Side-chain changes in a minibinder designed against a YhgA-like transposase

The target is a YhgA-like transposase from Electrothrix, or possibly one domain of it: MELSCPVGGQQVEGNLNMCLAIYIASDKLLPLIEWKEEHPGFNTRSLSKYDRGVKKQFTLPFIIYAGSYQGCSCGFLKEFLIEIKDLEMAQADYNLLAEYLREHQKMGSNVEIYSCWEGDQEAQPEFIEQLTLEEVCDPQFQFKEKAYYKIMRS

The starting minibinder is: VSRSLRRKIMAYFHYFENKTALYAEEIAARLDALFAEEPETDEEYEANLAEIRRLMRENIERRRAAQ

All structures and outcomes described here are computed predictions, and none has been measured in an experiment.

The first step, S4N in helix 1 of the binder, is expected to reduce affinity. Ser4 forms a hydrogen bond to the target's Glu145, whereas the asparagine variant cannot be placed reliably on the target. The longer amide may be unable to reproduce that bond in this binding arrangement. The starting design remains the parent sequence.

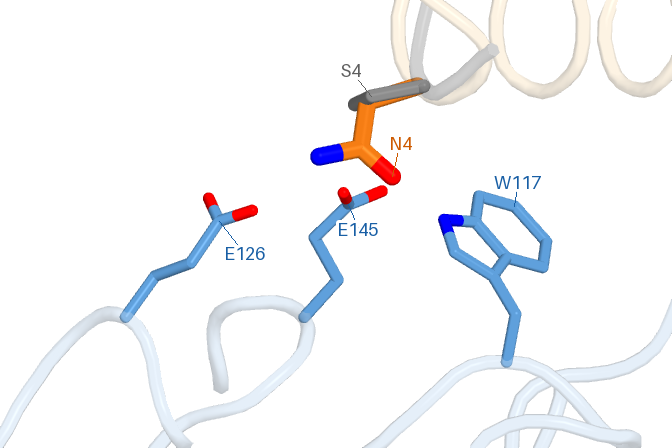
S4N is overlaid on the parent's pose near target Trp117, Glu126 and Glu145, with the old side chain gray, the new one orange and target residues blue. In every panel, a dashed line is a polar contact in that particular model; the text goes by what most predictions agree on, which may be fewer bonds.

At the same position, S4F is also expected to reduce affinity. Phenylalanine has no hydroxyl to offer the target's Glu145 and would set a bulky, nonpolar ring near its carboxylate. This may explain why the binding mode becomes uncertain, and Ser4 stays.

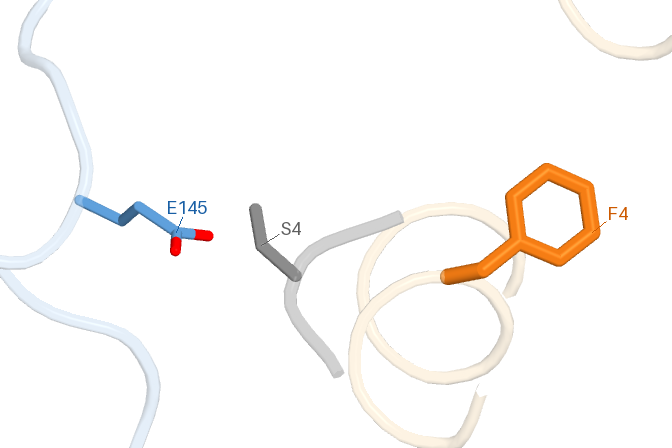
S4F is overlaid on the parent's pose beside target Glu145.

Lower affinity is expected from M10L, further along helix 1. Met10 rests against the target's Leu16, but no dependable complex emerges with leucine. Although both side chains are hydrophobic, leucine is shorter and branched, so the site may need the reach and flexibility of methionine. The swap is dropped.

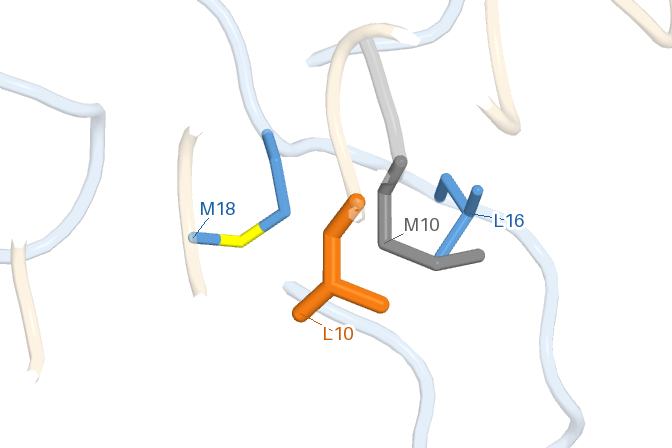
M10L is shown with target Leu16 and Met18.

The next step combines K8E and H14N, both in helix 1, and is expected to reduce affinity. In the parent sequence, Lys8 lies against the target's Phe80 and His14 only grazes its Asn17. One swap reverses a charge and the other removes a ring, but the variant's placement is too uncertain to show which matters. Neither is kept.

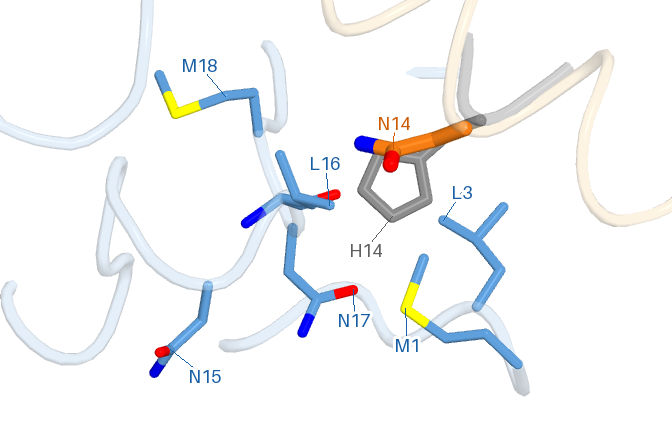
H14N is overlaid on the parent's pose among target Met1, Leu3, Asn15, Leu16, Asn17 and Met18.

Together, E17Q in helix 1 and I60A in helix 3 are expected to enhance affinity greatly. Binder position 17 makes no lasting contact as either glutamate or glutamine. Ile60 presses against the target's Ile82 and Glu83, which the smaller alanine only brushes. The binder shifts, and its Arg64 gains contact with the target's Ile84. Less bulk may let the helices settle better, and losing a negative charge may suit this acidic surface, but the two effects cannot be separated. Both swaps enter the parent sequence.

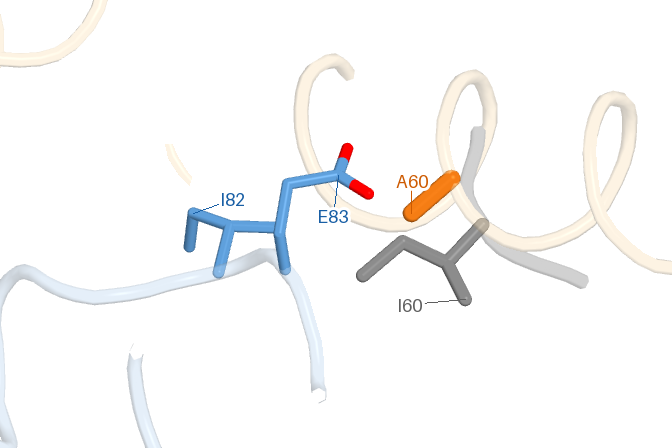
I60A is shown with target Ile82 and Glu83.

A large reduction in affinity is expected when M10W in helix 1 accompanies R63E in helix 3. Met10 now sits against the target's Leu16 and Met18, while Arg63 forms a salt bridge with its Glu83. The variant has no trustworthy binding mode. Tryptophan could crowd the first site and glutamate could be repelled at the second, so either may be responsible, and both are discarded.

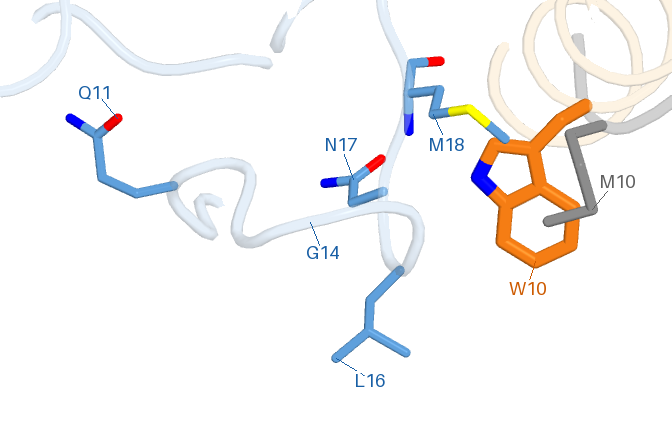
M10W is shown with target Gln11, Gly14, Leu16, Asn17 and Met18.

The swap R57E, in helix 3, is expected to enhance affinity. Arginine and glutamate alike make only glancing contact with the target's Ile82, so the local contacts do not explain the gain. The binder does shift, which suggests an indirect effect on how it sits. Glu57 is carried forward.

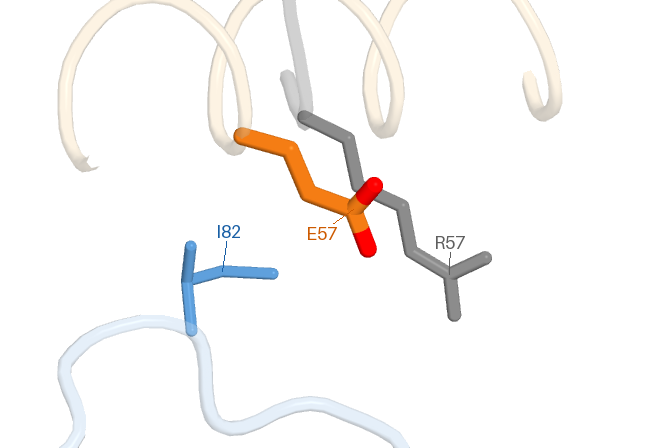
R57E is shown beside target Ile82.

With F13Y in helix 1, affinity is expected to stay about the same. Neither ring holds a persistent contact with the target at this stage, so the added hydroxyl presumably finds no useful partner. The parent sequence keeps Phe13.

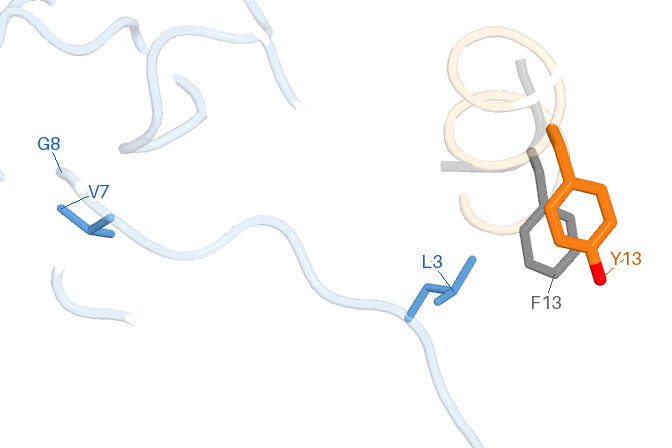
F13Y is shown with target Leu3, Val7 and Gly8.

The following step returns to S4N, which is now expected to leave affinity essentially unchanged. In the current parent sequence, Ser4 has no stable contact with the target. Asparagine skims the target's Trp117 and Glu145 as the binder moves. The earlier penalty therefore seems to depend on serine having a hydrogen bond to lose, and the same swap can fare differently once the pose changes. Ser4 is retained.

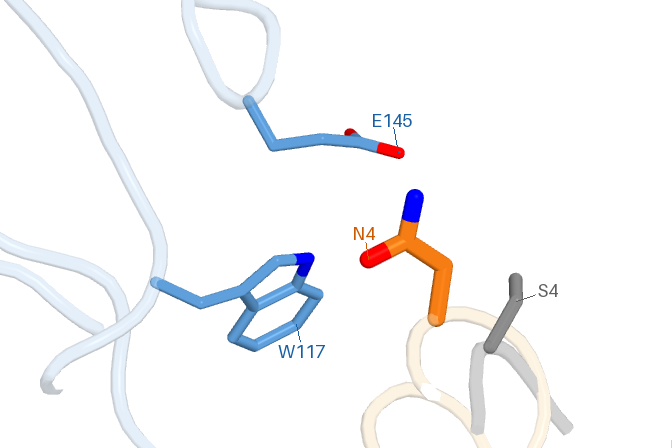
S4N is shown with target Trp117 and Glu145.

Y15D, in helix 1, is expected to reduce affinity sharply. Tyr15 nestles against the target's Leu81, Ile82 and Asp86, and hydrogen bonds both to Asp86 and to the backbone of Ile82 and Glu83. Aspartate gives up these interactions and brings a negative charge close to Asp86. Lost packing, lost bonds and repulsion probably all contribute, and a new contact between binder Lys19 and target Glu83 does not compensate. The tyrosine stays.

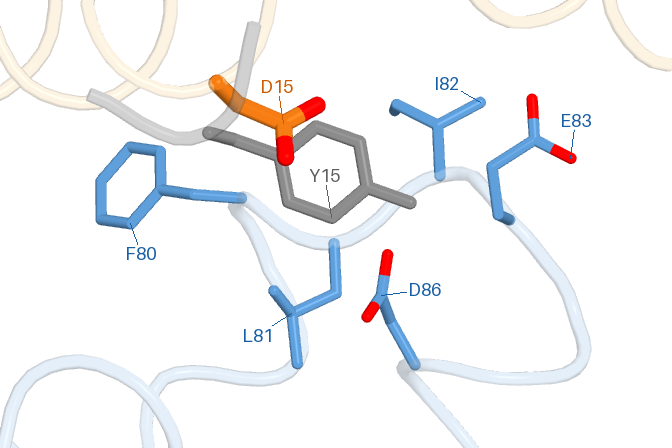
Y15D is shown with target Phe80, Leu81, Ile82, Glu83 and Asp86.

One helical turn further on, K19E is likewise expected to reduce affinity substantially. Lys19 forms a salt bridge with the target's Asp86, and glutamate replaces that attraction with neighboring like charges. Together with the previous step, this suggests that the region around Asp86 tolerates acidic partners poorly. The swap is set aside.

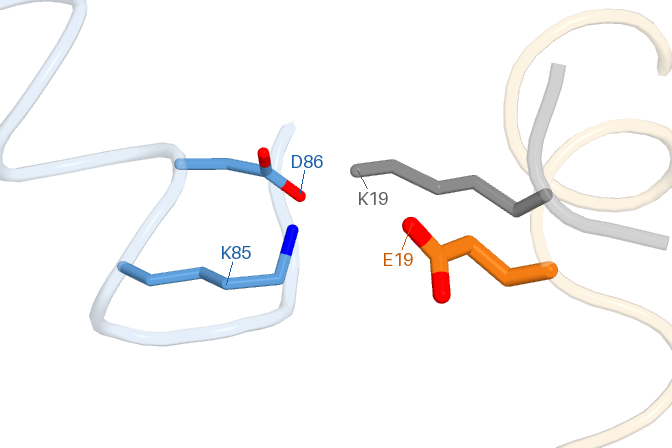
K19E is shown with target Lys85 and Asp86.

Enhanced affinity is expected from N18L in helix 1. Asn18 has no consistent partner, whereas leucine lies against the target's Gln70. As the binder shifts, its Met10 gains contact with target Leu3 and its His14 forms a hydrogen bond to Gln70. Leucine can cover the nonpolar part of a glutamine side chain and also favors helical structure, so it may both extend and steady the interface. Leu18 joins the parent sequence.

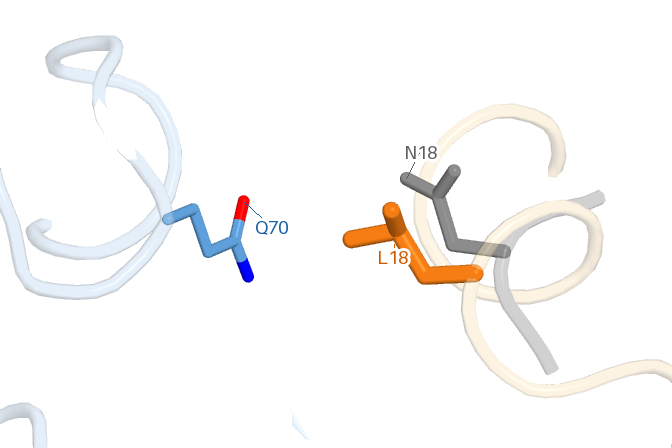
N18L is shown beside target Gln70.

Pairing R7K with A11R, both in helix 1, is expected to reduce affinity markedly. Arg7 lies along the target's Trp117 and forms a salt bridge with its Asp120, while Ala11 fits against target Phe80 and Trp117. The variant cannot be positioned with confidence. Lysine keeps the charge but lacks the flat guanidinium group, and arginine may be too large for the alanine's space. Their separate costs are unknown, and neither is adopted.

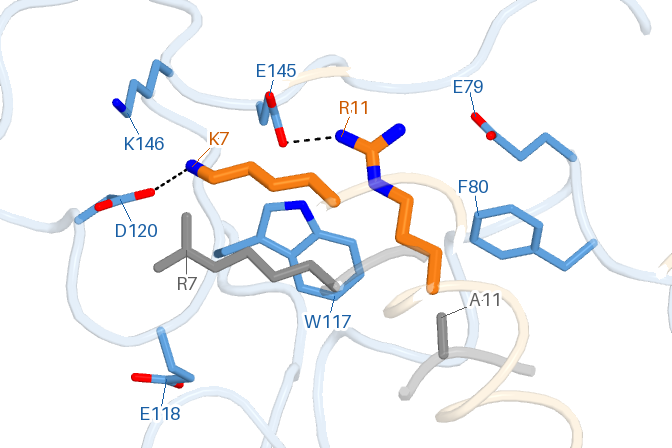
A11R and R7K are shown with target Glu79, Phe80, Trp117, Glu118, Asp120, Glu145 and Lys146.

For H14D, again in helix 1, the expected outcome is a steep reduction in affinity. His14 now rests on the target's Cys5 and Cys74 as well as bonding to its Gln70. With aspartate, the predicted arrangement becomes unreliable, perhaps because a short, charged side chain cannot replace a ring that both packs and hydrogen bonds. His14 is preserved.

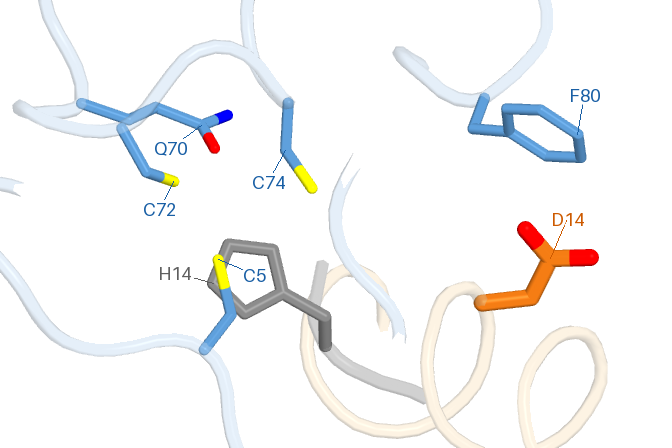
H14D is overlaid on the parent's pose among target Cys5, Gln70, Cys72, Cys74 and Phe80.

The helix 1 swap K8M is expected to reduce affinity considerably. Lys8 leans on the target's Phe80, and although methionine offers a similarly long, unbranched chain, the variant has no well-defined placement. Packing alone does not explain this. The positive charge, also lost in the earlier step containing K8E, may matter near an aromatic ring on an acidic surface. Lys8 remains.

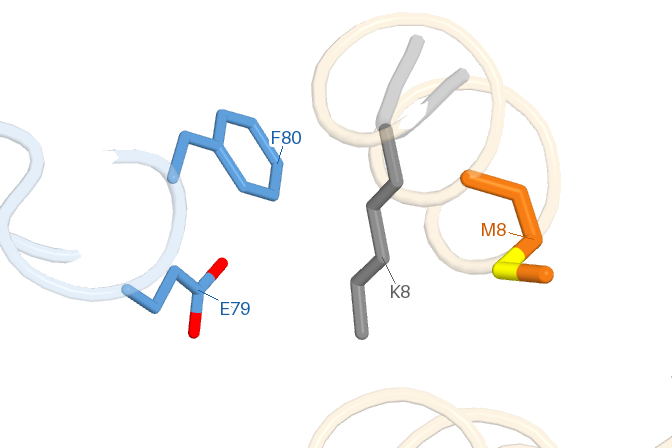
K8M is shown with target Glu79 and Phe80.

Combining R7T and Y15M in helix 1 is expected to cause a large reduction in affinity. Threonine is too short and uncharged to reproduce the contacts of Arg7 with the target's Trp117 and Asp120. Methionine lacks the ring and hydroxyl with which Tyr15 engages target Leu81, Ile82, Glu83 and Asp86. No convincing complex is predicted, the loss cannot be assigned to one swap, and the parent sequence is unchanged.

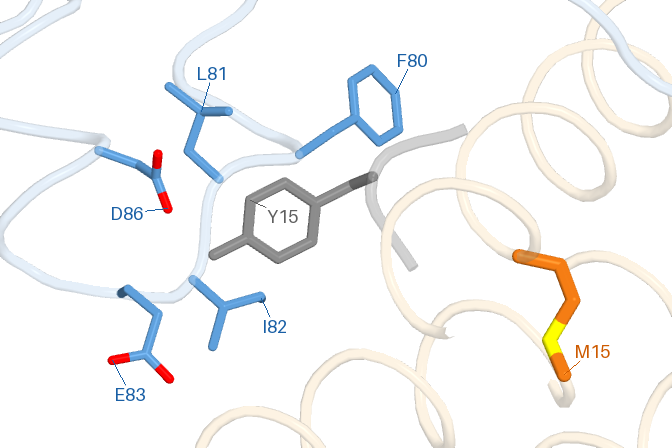
Y15M is overlaid on the parent's pose among target Phe80, Leu81, Ile82, Glu83 and Asp86.

The best design overall carries E17Q, N18L, R57E and I60A. Its interface is confidently predicted, and its expected affinity is far higher than that of the starting design. Its sequence is: VSRSLRRKIMAYFHYFQLKTALYAEEIAARLDALFAEEPETDEEYEANLAEIRRLMEENAERRRAAQ

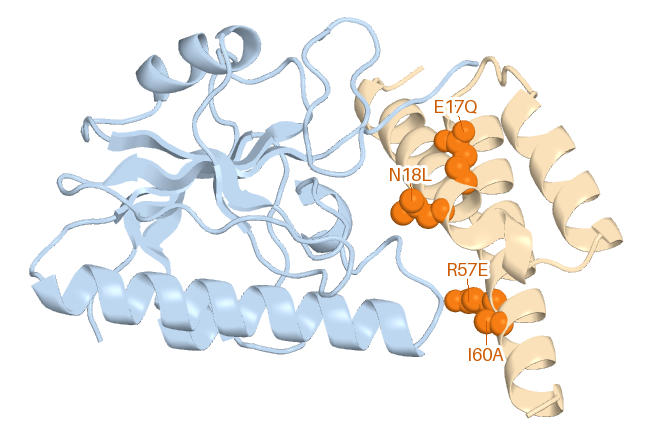
The final complex is shown with the target pale blue, the binder pale orange and the side chains that differ from the start as orange spheres.

The predictions favor a binder whose first helix carries most of the interface. Single swaps support tyrosine at position 15 for the target's Leu81 to Asp86 stretch, lysine at 19 for Asp86, and lysine at 8 against Phe80. They also support histidine at 14 against the target's Cys5, Cys74 and Gln70, leucine at 18 against Gln70, and flexible methionine at 10, which finally contacts target Leu3 and Met18. Arginine at 7, facing target Trp117 and Asp120, and small alanine at 11, facing Phe80 and Trp117, appear well suited, although neither is changed alone.

In helix 3, the modelled complex sets binder Met56 against target Ile82 and pairs Arg63 with target Glu83. The predictions favor glutamate at 57, for reasons the contacts leave open, and alanine at 60 in combination with glutamine at 17. They disfavor acidic residues at binder positions 14, 15 and 19, and replacements that mimic only the general shape or hydrophobicity of Lys8 or Met10.